# A nanobody against a DUF2384 protein from Sanguibacter suaedae

Our target is a DUF2384 domain-containing protein from Sanguibacter suaedae: MSISAIVEAHGNTTRMNDHEVARRLVNHLGATAVAALAGSKDAKAPFRWMKETTPSAGASERMRVAHRVWQVLADGENEHTARAWFVGANPLLGEQSPVLALREGRCTEVLQAATAFLDGSWGA

And here is our starting nanobody: QVQLVESGGGLVQAGGSLRLSCAASGITFSINVMAWYRQDPGKQRALVARITGGGRTDYDDSVKGRFTISRDNAKNTVHLQMNSLKPEDTAVYYCNAEDYLFDEEYWGQGTQVTVSS

The predicted pose of the binder on its target:
Amino acid sequence: MSISAIVEAHGNTTRMNDHEVARRLVNHLGATAVAALAGSKDAKAPFRWMKETTPSAGASERMRVAHRVWQVLADGENEHTARAWFVGANPLLGEQSPVLALREGRCTEVLQAATAFLDGSWGA
Amino acid sequence: QVQLVESGGGLVQAGGSLRLSCAASGITFSINVMAWYRQDPGKQRALVARITGGGRTDYDDSVKGRFTISRDNAKNTVHLQMNSLKPEDTAVYYCNAEDYLFDEEYWGQGTQVTVSS
């Protein structure tokens, strides 16, 4: 994928409908992780969000933050590192995983943790 | 307070070279996608060159092979080396920073580049 295509895909998250965001996240992280980060008790909810069902405003926000983080991490590192980052204990999140922090609505903290991770990789 | 400050513009003869610099403060520079845009009078700003935090670059077709974007994450600077300049490169050049995680975008005030025939 060319750099222009990656940058365009990242810039399109805000214009992407909820069904497409859910579909992309399920492809990247799997339905179990998406249900968890979106705050759903139902592991099958992401499959319905991919098609017809509109997620709650809170679930939509959590999924959109996750999608932005995924795009930047996968572009900057690789998909395996991005997946591992989402599920691993994170010291900036009190040793909670980003998936679980998103479930709790800690979206800004997850964005800050992703910034710190990338800054550590790309900074001087 | 975020600031992007361009320098290095000026008047140059066709075929000459200029190096633009942009110093950034108030952002996490390393994770921002940095870019140069240019604007002709009465037109919209057009992308010239872009460089991601990881160093990947993209160029407008009209400048490929003549312009090179680079960044120094330790000094929070981005540069545009402009070689083989043509009169049509005459424009105000703007530094741009975009944080894709927080969905924020910043602009410098611009620097004039004038290429005489």

The site lies on the target's helices, where hydrophobic residues such as Val69, Val72, Leu111 and Leu118 sit among charged ones such as Arg68, Asp75 and Asp119. Everything we say about structure and binding comes from computer models of the complex, with nothing measured.

Residues are numbered sequentially along each chain, without an antibody scheme. All mutations are in the nanobody, and each variant is built on, and compared with, the best design so far, which we call the template.

## The three loops and their footing

We begin with Ser30→Leu, Asp58→Glu and Phe102→Val, and predicted binding is greatly reduced. The model cannot place this variant reliably. In the template, CDR1's Ser30 hydrogen-bonds to target Asp119, CDR2's Asp58 rests against target Ile3, and CDR3's Phe102 covers target Leu111 and Gln112. Leucine cannot make that side-chain bond and valine has less reach than phenylalanine, so either could contribute.

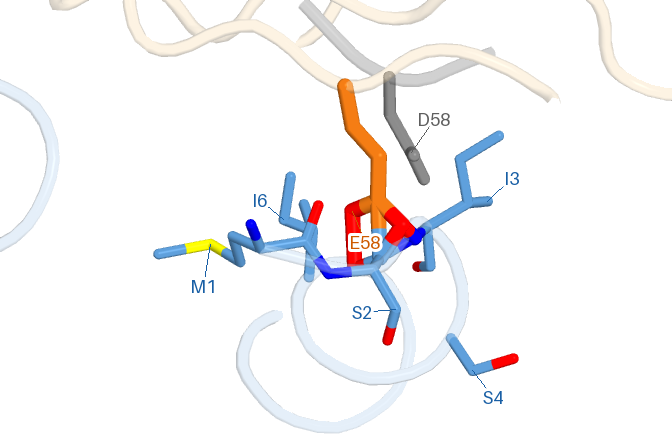
Asp58→Glu near target Ile3, Ser4 and Ile6, with the old side chain gray, the new one orange and the target blue. Here and below, any dashes link polar atoms that lie close in one sampled model; the text counts only contacts that most of the models share.

Next come Thr28→Arg, Gly54→Arg and Leu101→Arg. Predicted affinity is far lower, again with no dependable pose. Thr28 lies against target Thr115 and Asp119, while Gly54 only grazes target Trp122. Leu101, in CDR3, nestles among target Val69, Val72, Leu111, Ala114 and Thr115. Burying a charge in that mostly nonpolar pocket is probably costly, though we cannot separate the three mutations.

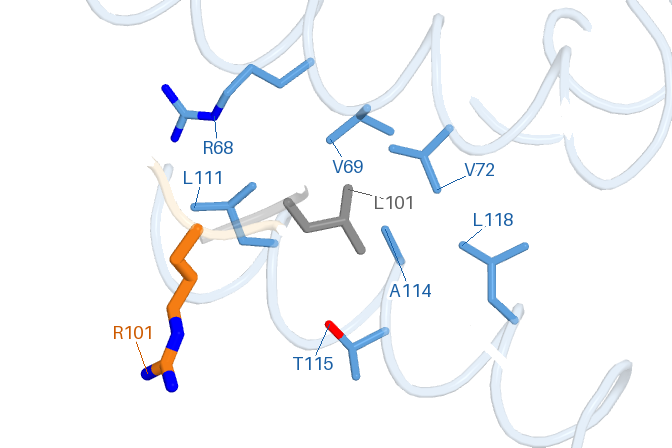
Leu101→Arg, overlaid on the template's pose, among target Val69, Val72, Leu111 and Ala114.

With Ser30→Tyr, Arg56→Leu and Leu101→Asn, the nanobody is predicted to bind much more weakly, and its placement is uncertain. Leucine cannot replace Arg56's salt bridge to target Asp75, and tyrosine is much bulkier than Ser30. Asparagine is close to leucine in size, but its amide would likely find few partners in the pocket.

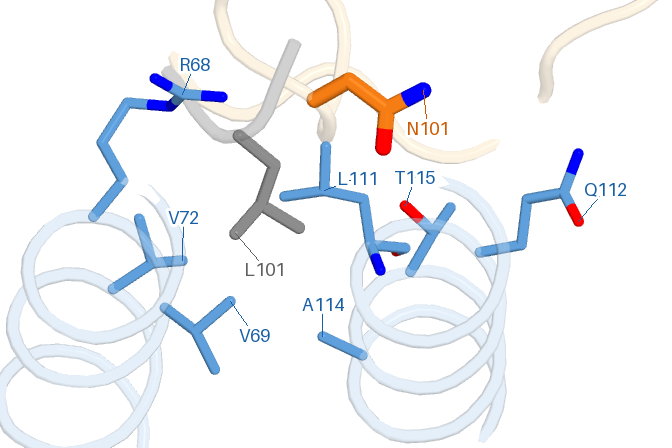
Leu101→Asn, overlaid on the template's pose, with target Val69, Val72, Leu111 and Thr115.

Now a single mutation in CDR2, Arg50→Phe, which is expected to hurt. The side chain's contact moves from target Val7 to Ile6. Nanobody Thr52 and Gly54 gain hydrogen bonds to target Asp75, and Leu101 reaches target Arg68. But Ile31 loses target Asp119, Leu101 loses target Ala114, and framework Asn73 loses its bond to the backbone of target Trp122. With gains and losses both, the contacts give no clear explanation.

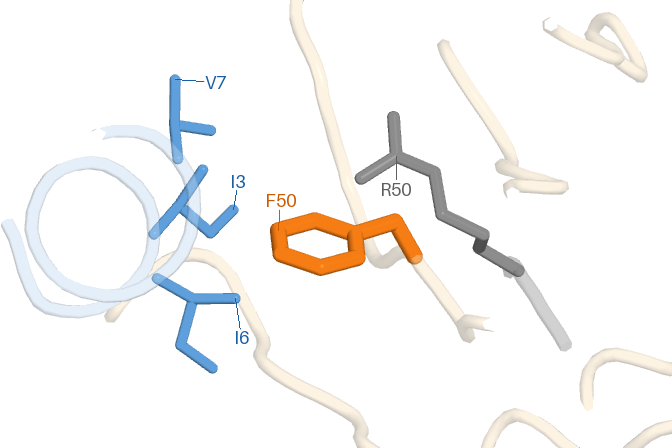
Arg50→Phe beside target Ile3, Ile6 and Val7.

## The edges of CDR3 and CDR1

We turn to Asp103→Glu, and predicted binding is improved. Aspartate only brushes target Thr14. Glutamate hydrogen-bonds to it, and also lies against target Arg68 and forms a salt bridge there. The charge is the same, so the extra methylene probably supplies the necessary reach. Although nanobody Arg56 loses its bond to the backbone of target Asp75, this variant becomes the template.

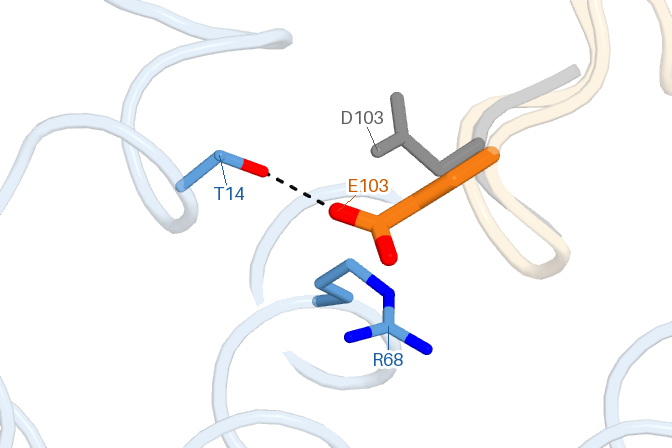
Asp103→Glu with target Thr14 and Arg68.

Combining Thr28→His, Ser30→His, Thr52→Tyr and Leu101→Gln lowers predicted affinity sharply, and no trustworthy pose emerges. Rings replace two small residues facing target Asp119 and a third, Thr52, beside target His10. Glutamine brings a polar amide to the hydrophobic pocket. Crowding, buried polarity or both could be responsible.

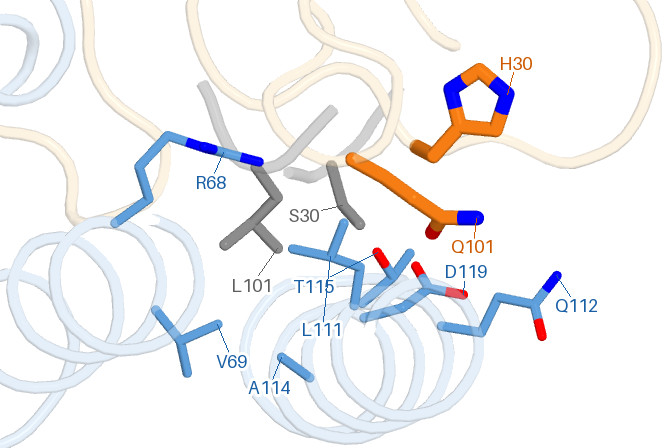
Leu101→Gln and Ser30→His, overlaid on the template's pose, near target Val69, Leu111, Thr115 and Asp119.

What about Ile31→Val? Predicted binding is essentially unchanged. Both side chains contact target Thr115, Leu118 and Asp119, which suggests that isoleucine's extra carbon adds little. The template keeps isoleucine.

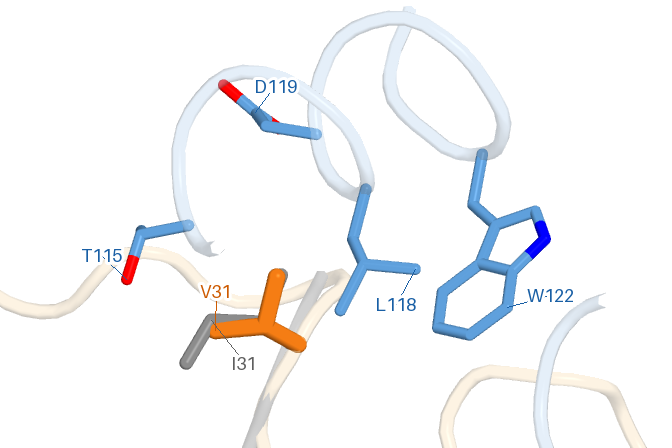
Ile31→Val against target Thr115, Leu118 and Asp119.

The same Ile31→Val now joins Ser30→Arg, Asp58→Asn and Glu105→Asp. Predicted affinity is higher, and we carry all four forward. The pose shifts. Where Ser30 bonded to target Asp119, Arg30 forms a salt bridge with target Glu77, lies along Leu118, and hydrogen-bonds to the backbones of Gly76 and Leu118. Val31 keeps target Thr115 and Leu118, Asn58 meets target Ile6 and Val7, and position 105 still has no lasting contact. Nanobody Gly54 and Arg56 gain bonds to target Asp75, while Asn73 lets go of target Trp122.

A long, positive side chain suits an acid flanked by backbone carbonyls, so Arg30 is a plausible source of the gain, but this variant does not isolate it.

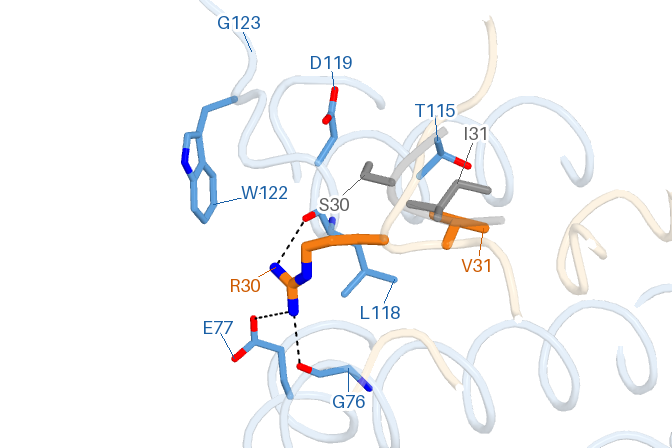
Ser30→Arg and Ile31→Val near target Gly76, Glu77, Thr115 and Leu118.

## CDR3 along the target helices

Together, Asn32→Leu, Arg56→Lys and Tyr100→Ile are expected to help, giving us a new template. Tyr100 leaned toward target His10 and Gly11. Ile100 instead sits against target Arg68 and Val72, keeping the backbone hydrogen bond to Arg68. A compact, branched hydrocarbon may fit that surface better, though the credit could be shared. Position 32 has no persistent target contact before or after, and nanobody Thr52 leaves target His10. Lys56 only skims target Asp75, so Arg56's salt bridge appears dispensable here.

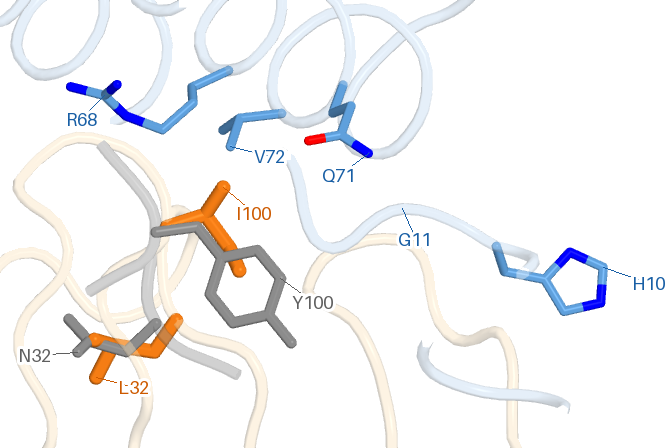
Tyr100→Ile and Asn32→Leu, with target His10, Gly11, Arg68 and Val72.

For Asn58→His, Leu101→Met and Phe102→Trp, predicted binding is reduced. Methionine keeps all of leucine's partners. Tryptophan extends from target Leu111 to Thr108 and Gln112, and His58 meets target His10, where Asn58 by now has no steady partner. Across the interface, however, Arg30 no longer lies along target Leu118 and Val31 loses target Thr115. Perhaps the larger side chains ease CDR1 away; touching more of the target locally need not help overall.

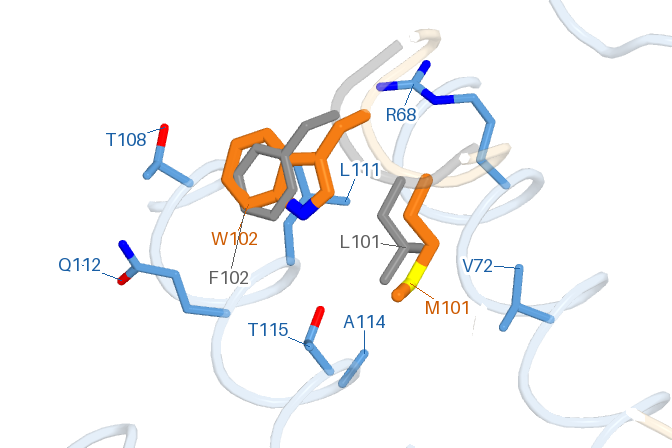
Leu101→Met and Phe102→Trp near target Val72, Thr108, Leu111 and Gln112.

Then we have Arg30→Ser, Leu101→Phe and Glu103→Arg, predicted to bind far more weakly. The model settles on no convincing arrangement. Serine is too short to stand in for Arg30 at target Glu77, and a rigid ring may not fit Leu101's pocket. Arg103 would put a positive charge where glutamate paired with target Arg68. Any of these could matter.

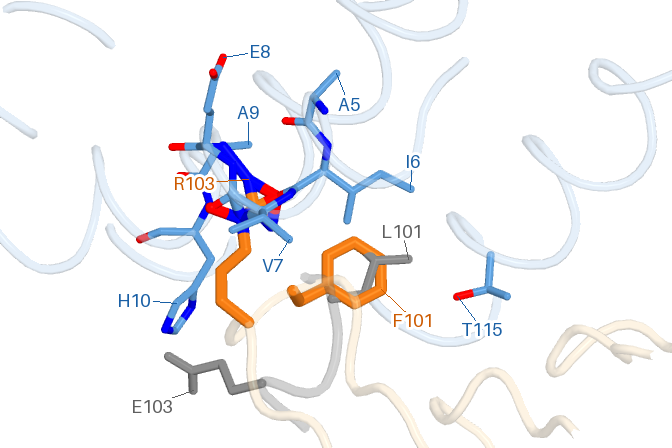
Leu101→Phe and Glu103→Arg, with target residues Ala5 through His10 and Thr115.

## Around target Asp75 and Leu118

Predicted affinity falls steeply with Thr28→Asn, Val31→Thr, Tyr59→Trp and Phe102→Leu. Asn28 gains a hydrogen bond to target Asp119, and position 59 stays clear of the target. Thr31, shaped like valine but polar, keeps target Thr115 while losing Val72 and Leu118. Leu102 scarcely reaches target Leu111. Arg30 also loses its salt bridge to target Glu77, and Leu101 loses target Ala114. The new bond seemingly cannot offset these losses.

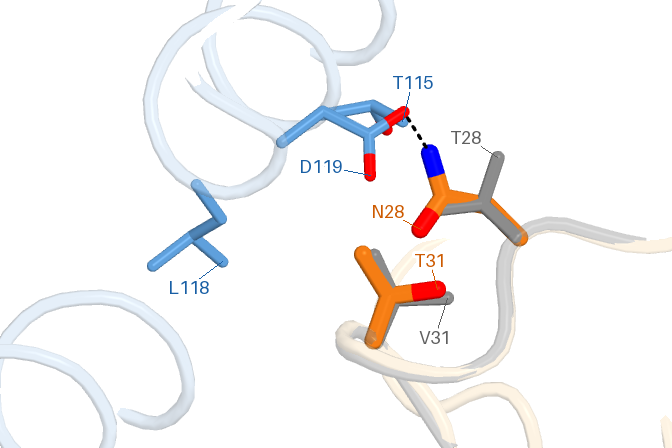
Val31→Thr and Thr28→Asn near target Thr115, Leu118 and Asp119, with the template overlaid on the new pose.

Gly54→Thr, on its own, is expected to hurt badly. Glycine's backbone hydrogen-bonds to target Asp75; threonine gives that up and presses against target Gly76. Nanobody Thr52 loses its bond to target Asp75 too. Meanwhile Arg30 loses its salt bridge to target Glu77 and its packing against Leu118, meeting target Trp122 instead. We can infer that this turn needs glycine's small size or backbone freedom, and that disturbing it also unsettles CDR1.

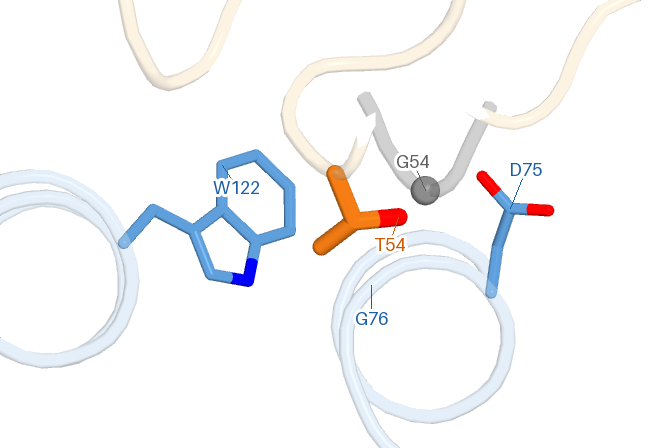
Gly54→Thr beside target Asp75, Gly76 and Trp122.

With Arg30→Tyr, Gly54→Asn, Tyr59→Phe and Leu101→Phe, predicted binding is again greatly reduced, and the pose is unresolved. Tyrosine lacks the charge to pair with target Glu77, asparagine adds a side chain beside target Asp75, and phenylalanine may crowd the pocket. Tyr59 has no regular target contact to lose. We cannot apportion the effect.

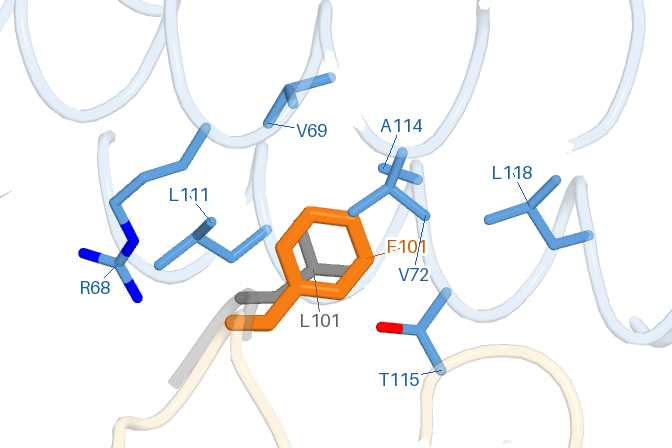
Leu101→Phe with target Val69, Val72, Leu111, Ala114 and Thr115.

The combination of Val31→His, Lys56→Arg, Ile100→Pro and Phe102→Leu is predicted to bind much more weakly. Arg56 regains its salt bridge to target Asp75, but the pose shifts. His31 makes only glancing contact with target Val72, Thr115 and Leu118. Pro100 keeps target Val72 but loses both contact and hydrogen bond with Arg68, perhaps because its ring constrains the loop. Leu102 hardly meets target Leu111, and Leu101 loses target Ala114.

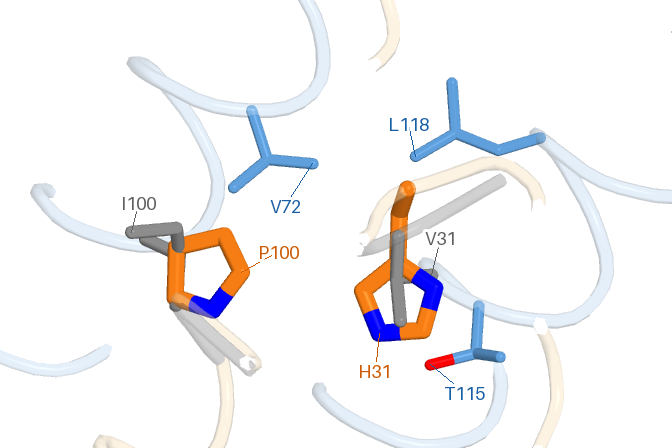
Val31→His and Ile100→Pro near target Val72, Thr115 and Leu118, with the template overlaid on the new pose.

## The whole interface

Our best design carries Ser30→Arg, Ile31→Val, Asn32→Leu, Arg56→Lys, Asp58→Asn, Tyr100→Ile, Asp103→Glu and Glu105→Asp. Its interface is modelled with confidence, and its predicted affinity is far higher than at the start.

Here is its sequence: QVQLVESGGGLVQAGGSLRLSCAASGITFRVLVMAWYRQDPGKQRALVARITGGGKTNYDDSVKGRFTISRDNAKNTVHLQMNSLKPEDTAVYYCNAEDILFEEDYWGQGTQVTVSS

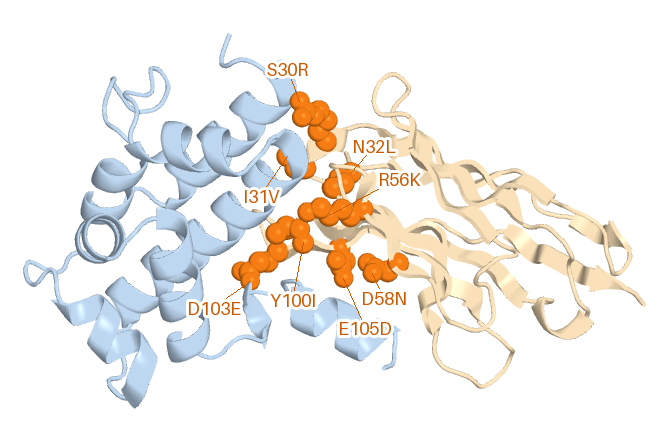
The final complex, with the target pale blue, the nanobody pale orange and the side chains that differ from the start as orange spheres.

So what does this target want? The predictions favor a hydrophobic center: nanobody Leu101 in the pocket around target Val69, Val72 and Leu111, flanked by Ile100 and Phe102. In CDR1, they favor valine or isoleucine at 31 against target Leu118, with Thr28 beside target Thr115 and Asp119.

Around that center, they favor complementary charges with enough reach: nanobody Glu103 for target Thr14 and Arg68, and Arg30 for target Glu77. In CDR2, Thr52 and the backbones of Gly53 and Gly54 hydrogen-bond to target Asp75, and this turn seems best left compact.

They argue against phenylalanine at 50 and threonine at 54, each tested alone. More tentatively, since these came only in combinations, they disfavor charged, polar or aromatic residues at 101, polar ones at 31, proline at 100, smaller side chains at 102 and a positive charge at 103.